# Substitutions in a minibinder against a BLUF domain-containing protein

The target is a BLUF domain-containing protein from Comamonadaceae.

Target sequence: MLHRCSFQSADNHETMSLEELPVSQNLLCFLYHSQIAPDAPVSCVADIVKTARSFNQQHDITGMLIFDGMRFAQYIEGPEQAMEGLIARITEDPRHCQVVPMLHAQLQGVRRFARWSMAYAFVDEQEPVDELAALPAQAALQHFVQMQPMLDIA

Starting binder: SVQDEARAVAEAIERFLRQHREGAGKRPGMKLLIDYLIEMDELLDAGDIPGFRRAAARTLRQLAELAEKYRDEPLVD

Predicted complex (target, then binder):
Amino acid sequence: MLHRCSFQSADNHETMSLEELPVSQNLLCFLYHSQIAPDAPVSCVADIVKTARSFNQQHDITGMLIFDGMRFAQYIEGPEQAMEGLIARITEDPRHCQVVPMLHAQLQGVRRFARWSMAYAFVDEQEPVDELAALPAQAALQHFVQMQPMLDIA
Amino acid sequence: SVQDEARAVAEAIERFLRQHREGAGKRPGMKLLIDYLIEMDELLDAGDIPGFRRAAARTLRQLAELAEKYRDEPLVD
Repeated sequence: MLHRCSFQSADNHETMSLEELPVSQNLLCFLYHSQIAPDAPVSCVADIVKTARSFNQQHDITGMLIFDGMRFAQYIEGPEQAMEGLIARITEDPRHCQVVPMLHAQLQGVRRFARWSMAYAFVDEQEPVDELAALPAQAALQHFVQMQPMLDIA
Repeated sequence: SVQDEARAVAEAIERFLRQHREGAGKRPGMKLLIDYLIEMDELLDAGDIPGFRRAAARTLRQLAELAEKYRDEPLVD
């Protein structure tokens, strides 16, 4: 639809079809895991966090990024247009590799996060990213949200 | 230069984290080092050179303390 529905406010309303229902209010959610690139210094995480805080605050994107020293896992949620652009940049970012999307869908219900933050995994007996990666999408999302009390959130 | 000082501290952090790669991001001390990198970068962006230098000195002291701690506590396998 870049179709006709956006201009008919000046037009006959009785000619609008159901296919012109507003969808611009949709929120997307995205969950993935990845590995820091072998040639990327760990200090790049600081750059990632600085950029992510600014961009996500500006574009109403909330969620959490986990780093365990080797791997990333992130859940983000927000307005569709900003999310599609961000997901593309994440997928193409050379500072990590082996990007595995686990969930990419419209957000059902309310947001799971009030803000965007970074967290560090500090549970030595367990591998939180490995546990997440072994789960199907909705179970992985539930597990990711439940990890918050066990993480050191910045 | 200040940029050379910043690079030297970042390289010291990287060397430490590389030596302790397994579990490094899972311990509170590792989070603190990454937070310090973020703080130093923000101080440089603001042009606060004295603030940057204080943060750099604190970071190097923290590295020394973490190196002492890890010498007595081997990393998780």

Every structure and binding effect described here is computed, not measured.

## Proline in place of Ala24

Our model suggests that proline in place of the binder's Ala24 improves recognition, and this design becomes the reference. The starting binder cannot be placed reliably on the target, whereas this one can. Pro24 sits in a loop and makes no lasting target contact, so it may act by stiffening the backbone.

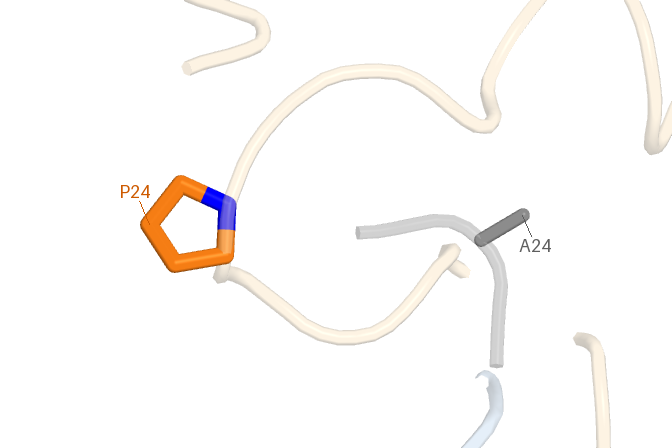
Proline in place of Ala24, with the binders superposed; close-ups show old side chains in gray, new ones in orange and any nearby target residues in blue. Throughout, dashed lines are the polar contacts of just the one model drawn; the discussion ignores those that don't recur across predictions.

## Arginine in place of Met30, glutamate in place of Asp41

These two helix 2 substitutions bring a large predicted regression. In the reference, Met30 rests against the target's Val42, Phe67 and Gly69, while Asp41 touches target Lys50 near the like-charged Asp47. The variant has no dependable pose. Putting a charge on a hydrophobic patch is a plausible cause, though neither substitution is tested alone.

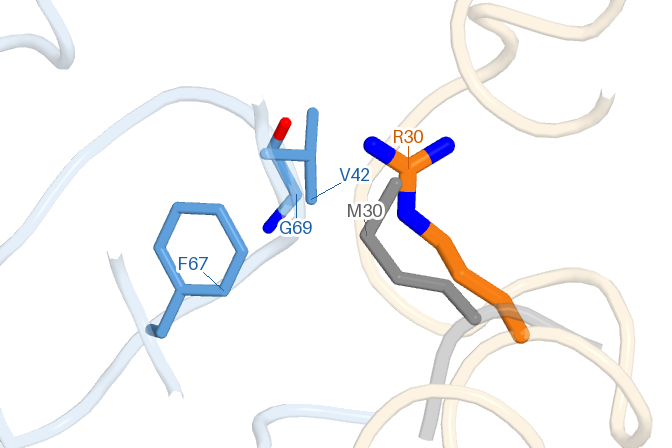
Arginine in place of Met30, superposed beside target Val42, Phe67 and Gly69.

## Aspartate in place of Glu42, tyrosine in place of Asp45

With this pair, computed binding decreases. Glu42 and Asp45, on helix 2, form salt bridges to target Arg53 and Lys50 respectively, and the variant cannot be positioned reliably. Aspartate shortens one acid's reach and tyrosine removes the other's charge, so either could be responsible.

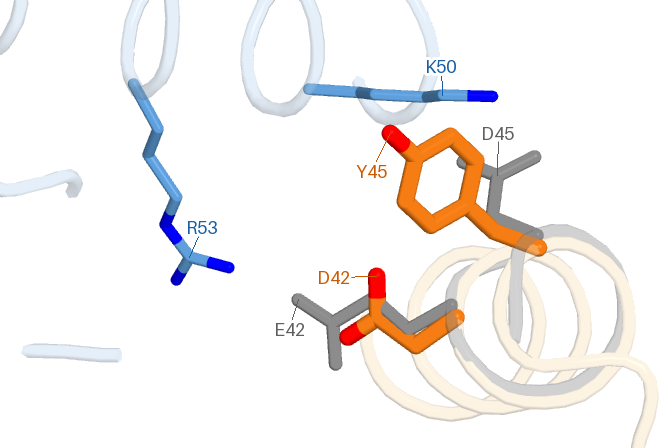
Aspartate and tyrosine in place of Glu42 and Asp45, superposed beside target Lys50 and Arg53.

## Tyrosine in place of Glu14

Built into helix 1 of the reference, this tyrosine is predicted to loosen binding greatly. Glu14 lies against target Pro41 and hydrogen-bonds to the backbone of Val42. With tyrosine no clear pose emerges, perhaps because the ring fits poorly there.

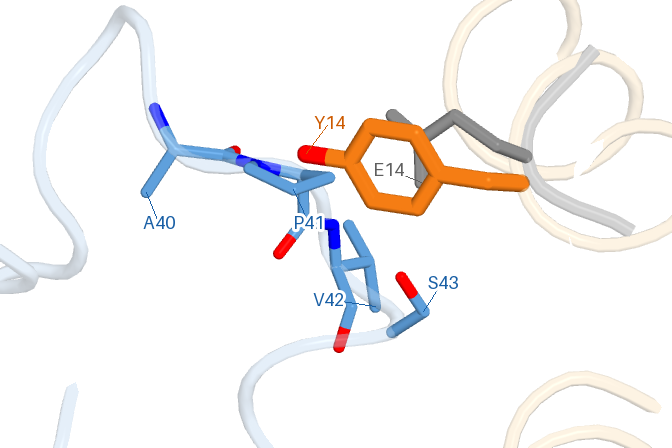
Tyrosine in place of Glu14, superposed beside target Pro41, Val42 and Ser43.

## Tryptophan in place of Ile38

The Trp38 variant is expected to be a far worse binder than the reference. Ile38, on helix 2, meets Ala46 and Val49 of a target helix, while the variant finds no convincing placement. An indole is probably too bulky between the helices.

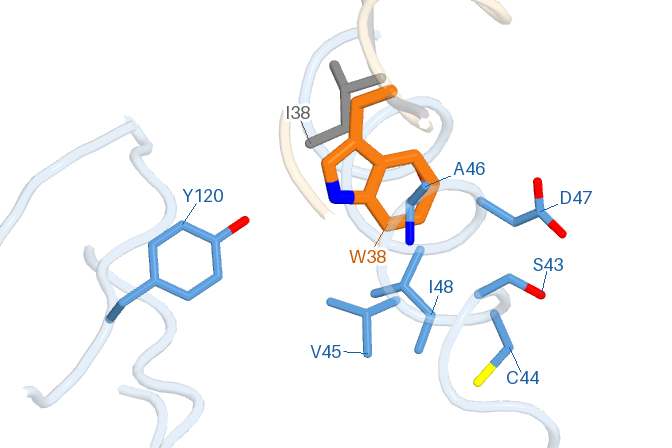
Tryptophan in place of Ile38, superposed near target Val45, Ala46 and Tyr120.

## Methionine in place of Ile34

Modelling suggests that with methionine here the binder loses much of its affinity. Ile34, on helix 2, nestles among target Val42, Val45, Phe67 and Tyr120, and the pose becomes uncertain once it is replaced. Methionine is also hydrophobic, so isoleucine's compact, branched shape seems to matter.

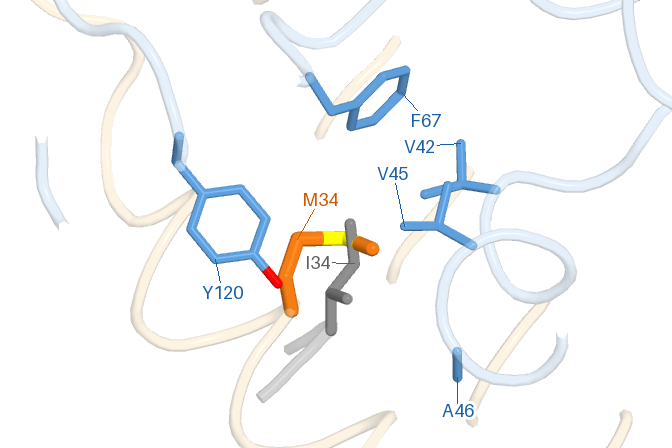
Methionine in place of Ile34, with target Val42, Val45, Ala46, Phe67 and Tyr120.

## Tyrosine in place of Lys31

Our model suggests that this helix 2 substitution hinders recognition. Lys31 lies along target Tyr120, Phe122 and Asp152. Tyrosine keeps Tyr120 but turns toward Phe67, hydrogen-bonding to the backbone of Asp68 and Gly69. Binder Asp41 gains a salt bridge to target Lys50, but binder Met30 loses its packing, which may outweigh the new bonds.

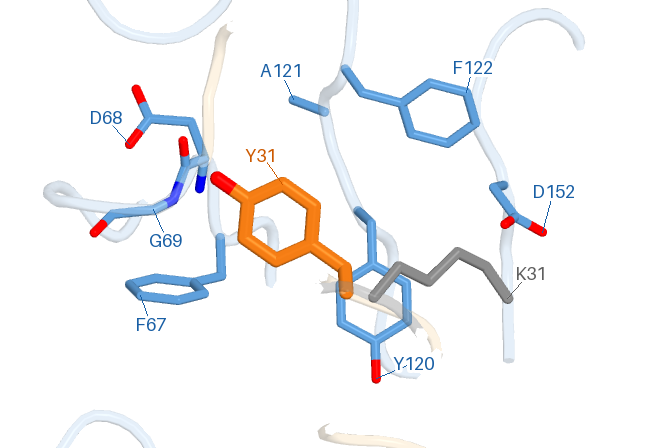
Tyrosine in place of Lys31, with target Phe67, Asp68, Gly69, Tyr120, Phe122 and Asp152.

## Alanine in place of Gly25

Alanine here gives a large predicted improvement and joins Pro24 in the new reference. Neither glycine nor alanine touches the target consistently, but alanine favors helix and may steady the start of helix 2. The pose shifts: binder Arg27 gains a hydrogen bond to the backbone of target Asp68 and contact with Phe122, and binder Asp41 pairs with target Lys50. The binder's Glu14 and Leu17 release the target's Pro41–Val42 stretch, so those contacts appear dispensable.

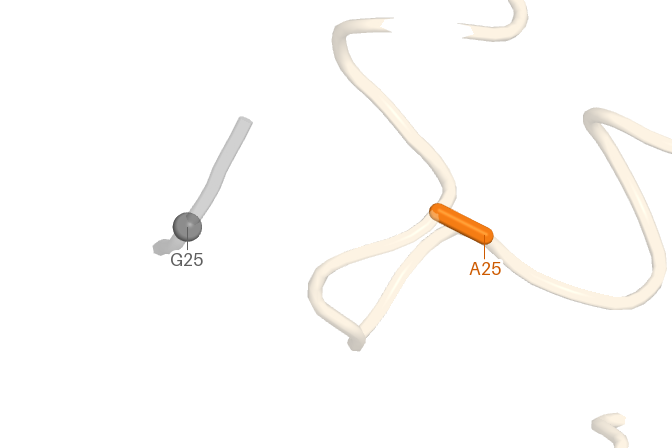
Alanine in place of Gly25, superposed, with no target residue near enough to draw.

## Methionine in place of Arg27, phenylalanine in place of Asp35

With these helix 2 substitutions, computed binding falls steeply. Arg27 engages target Asp68 and Phe122 and forms a salt bridge with Glu127; methionine keeps none of this. Asp35 hydrogen-bonds to target Tyr120, whereas phenylalanine spreads over Met118, Tyr120 and Asp152 through Ala154. The pose moves, bringing binder Glu14 to target Ser43. The added packing apparently cannot repay the lost polar bonds.

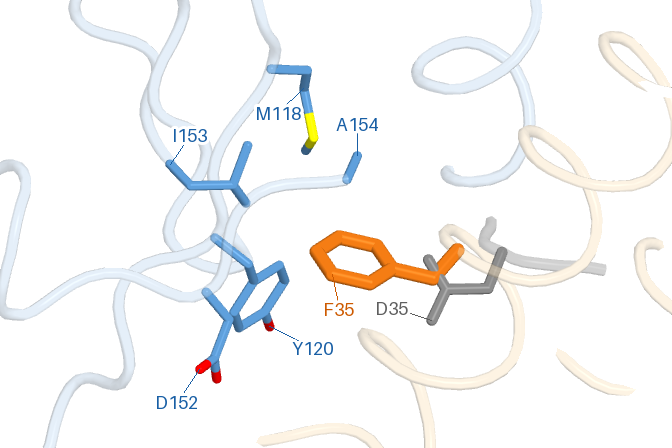
Phenylalanine in place of Asp35, with target Met118, Tyr120, Asp152, Ile153 and Ala154.

## Alanine in place of Lys26, glutamate in place of Arg61

Introduced together, these substitutions are predicted to tighten binding, and both are carried into the reference. Neither position 26 in helix 2 nor 61 in helix 3 holds a target contact, before or after. Binder Met30 regains target Phe67, but the contacts do not reveal which substitution helps, or how.

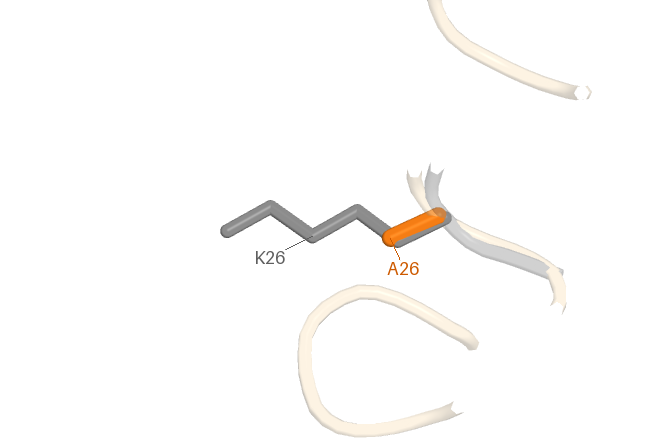
Alanine in place of Lys26, with no target residue near enough to draw.

## Glycine in place of Lys31, tyrosine in place of Asp41

This design is modelled as a far weaker binder than the reference. Lys31 now forms a salt bridge with target Asp152 besides lying along Tyr120 and Phe122; glycine only grazes those rings and may also weaken the helix. Tyr41 trades target Lys50 for Ala46 and Asp47, removing a like-charge pairing. Any benefit from that, or from renewed contacts by binder Glu14 and Leu17, falls short.

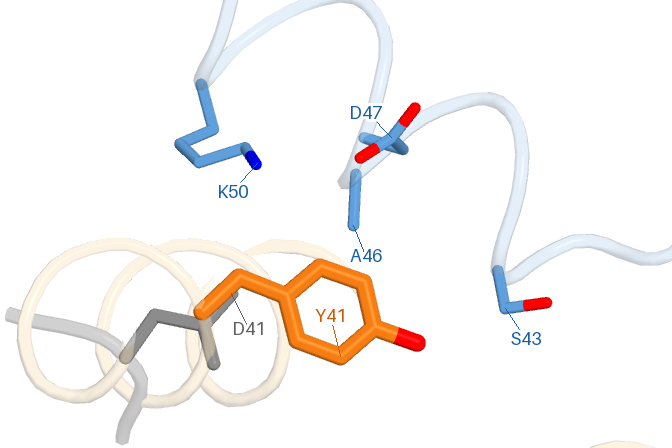
Tyrosine in place of Asp41, with target Ser43, Ala46, Asp47 and Lys50.

## Tryptophan in place of Ile38, on the updated reference

Modelling suggests that with Trp38 this reference also loses a great deal of affinity. This time there is a pose to inspect: the ring keeps target Val49 but leaves Ala46 for Lys50 and Arg53. That fits the idea that the space over Ala46 suits a smaller side chain.

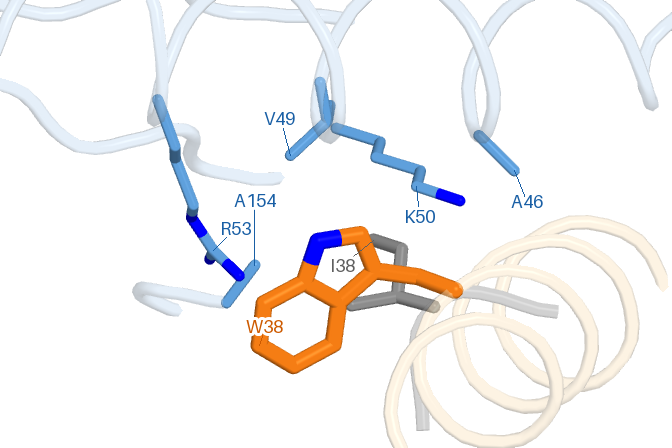
Tryptophan in place of Ile38, with target Ala46, Val49, Lys50 and Arg53.

## Phenylalanine in place of Lys31, glutamine in place of Ile38

Our model suggests that this pair severely hinders recognition. Phe31 still touches target Tyr120 and Asp152 but loses Phe122 and the salt bridge. Gln38 exchanges hydrophobic packing for a hydrogen bond to target Arg53. The pose shifts, separating binder Glu42 from Arg53 and binder Met30 from target Phe67. Either substitution could account for the loss.

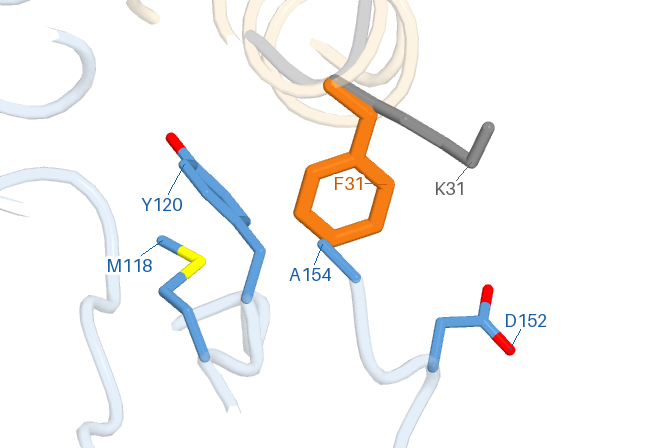
Phenylalanine in place of Lys31, superposed beside target Met118, Tyr120, Asp152 and Ala154.

## Valines in place of Arg27 and Asp35

The two valines bring a large predicted regression from the reference. Val27 meets target Val123 instead of Asp68, Phe122 and Glu127, and Val35 merely brushes target Tyr120. Contacts elsewhere also go, including the salt bridge from binder Asp45 to target Lys50. Hydrophobic residues again seem poor replacements for this polar pair.

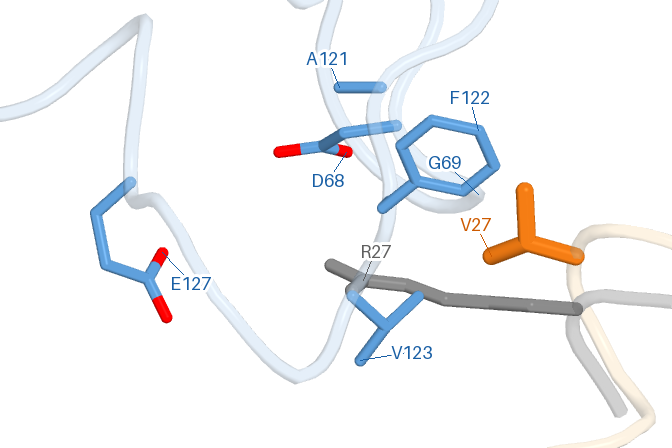
Valine in place of Arg27, with target Asp68, Phe122, Val123 and Glu127.

## Serine in place of Leu33, tryptophan in place of Ile34

With these neighboring substitutions, computed binding drops sharply. Leu33 leans on target Ser43, and Ile34 fills the hollow among target Val42, Val45, Ala46, Phe67 and Tyr120. The variant has no trustworthy pose. Tryptophan may overfill the hollow, though losing leucine's packing could contribute.

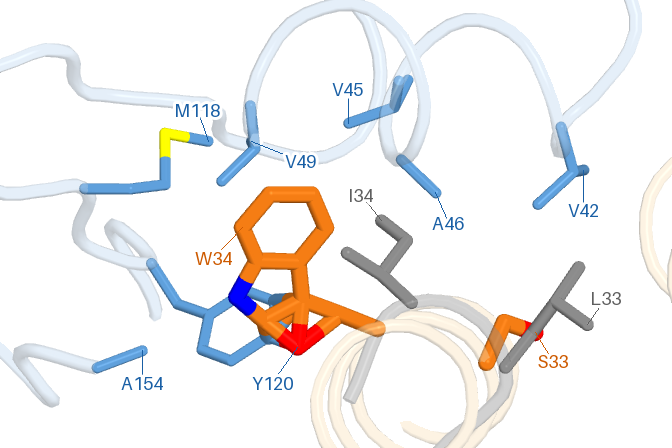
Serine and tryptophan in place of Leu33 and Ile34, with target Val42, Val45, Ala46 and Tyr120.

## Leucine in place of Asp35

Placed alone in the reference, Leu35 is predicted to loosen binding greatly. It still touches target Tyr120, but the side-chain and backbone hydrogen bonds that Asp35 makes to it disappear, and binder Met30 slips off target Phe67. This suggests that position 35 needs hydrogen bonding, consistent with the phenylalanine and valine designs.

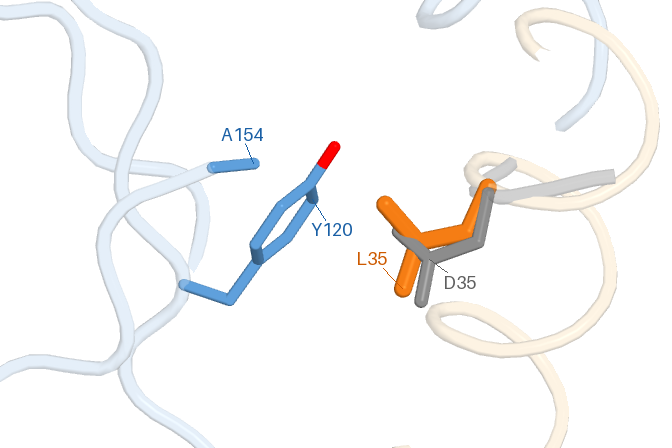
Leucine in place of Asp35, with target Tyr120 and Ala154.

## Arginine in place of Lys31

The Arg31 variant is expected to bind about as well as the reference, which keeps its lysine. Arginine reproduces both the packing along target Tyr120 and Phe122 and the salt bridge to Asp152. Either long, positively charged side chain appears to serve.

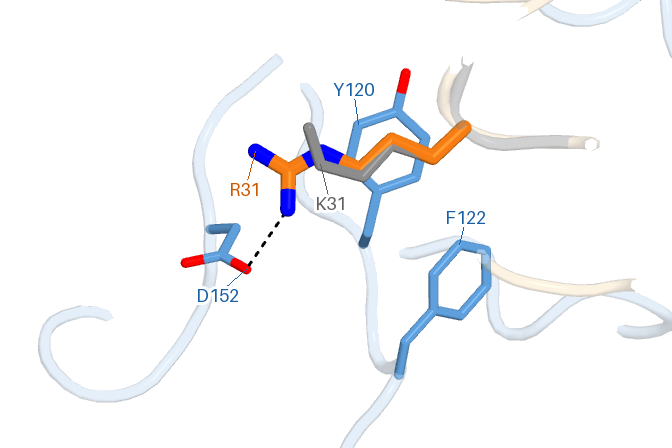
Arginine in place of Lys31, with target Tyr120, Phe122 and Asp152.

## The final design and what the target wants

The best design carries Pro24, Ala25, Ala26 and Glu61. It has a confidently modelled interface and is predicted to bind far better than the start, although none of these residues steadily touches the target.

Final binder: SVQDEARAVAEAIERFLRQHREGPAARPGMKLLIDYLIEMDELLDAGDIPGFRRAAARTLEQLAELAEKYRDEPLVD

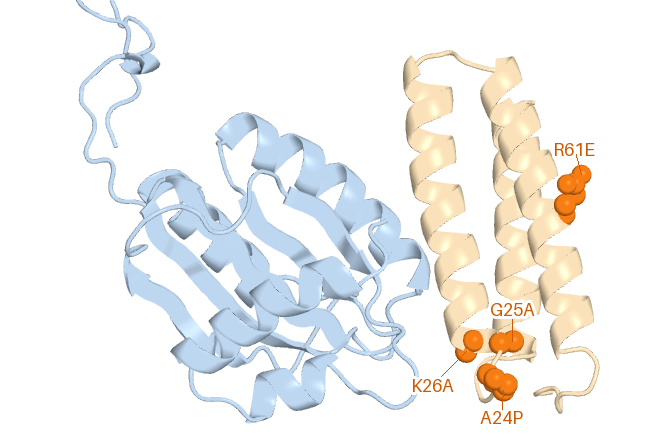
The final complex, with the target pale blue, the binder pale orange and the substituted side chains as orange spheres.

The predictions favor an interface carried by helix 2. Its center is aliphatic: Ile34 in the hollow beside target Phe67 and Tyr120, Met30 on target Val42 and Phe67, and Leu33, Leu37 and Ile38 along the target helix from Ser43 to Val49.

Around that center they favor complementary polar groups: binder Arg27 for target Asp68 and Glu127, lysine or arginine at 31 for target Asp152, Asp35 for target Tyr120, and Glu42 and Asp45 for target Arg53 and Lys50. Single substitutions support positions 31, 34, 35 and 38; the others rest on paired changes or contacts alone.

The predictions disfavor tryptophan at 38, methionine at 34, aromatics at 31 and hydrophobic replacements for Asp35. They reward keeping the contact face intact and placing proline and alanine where helix 2 begins, probably because these steady its backbone.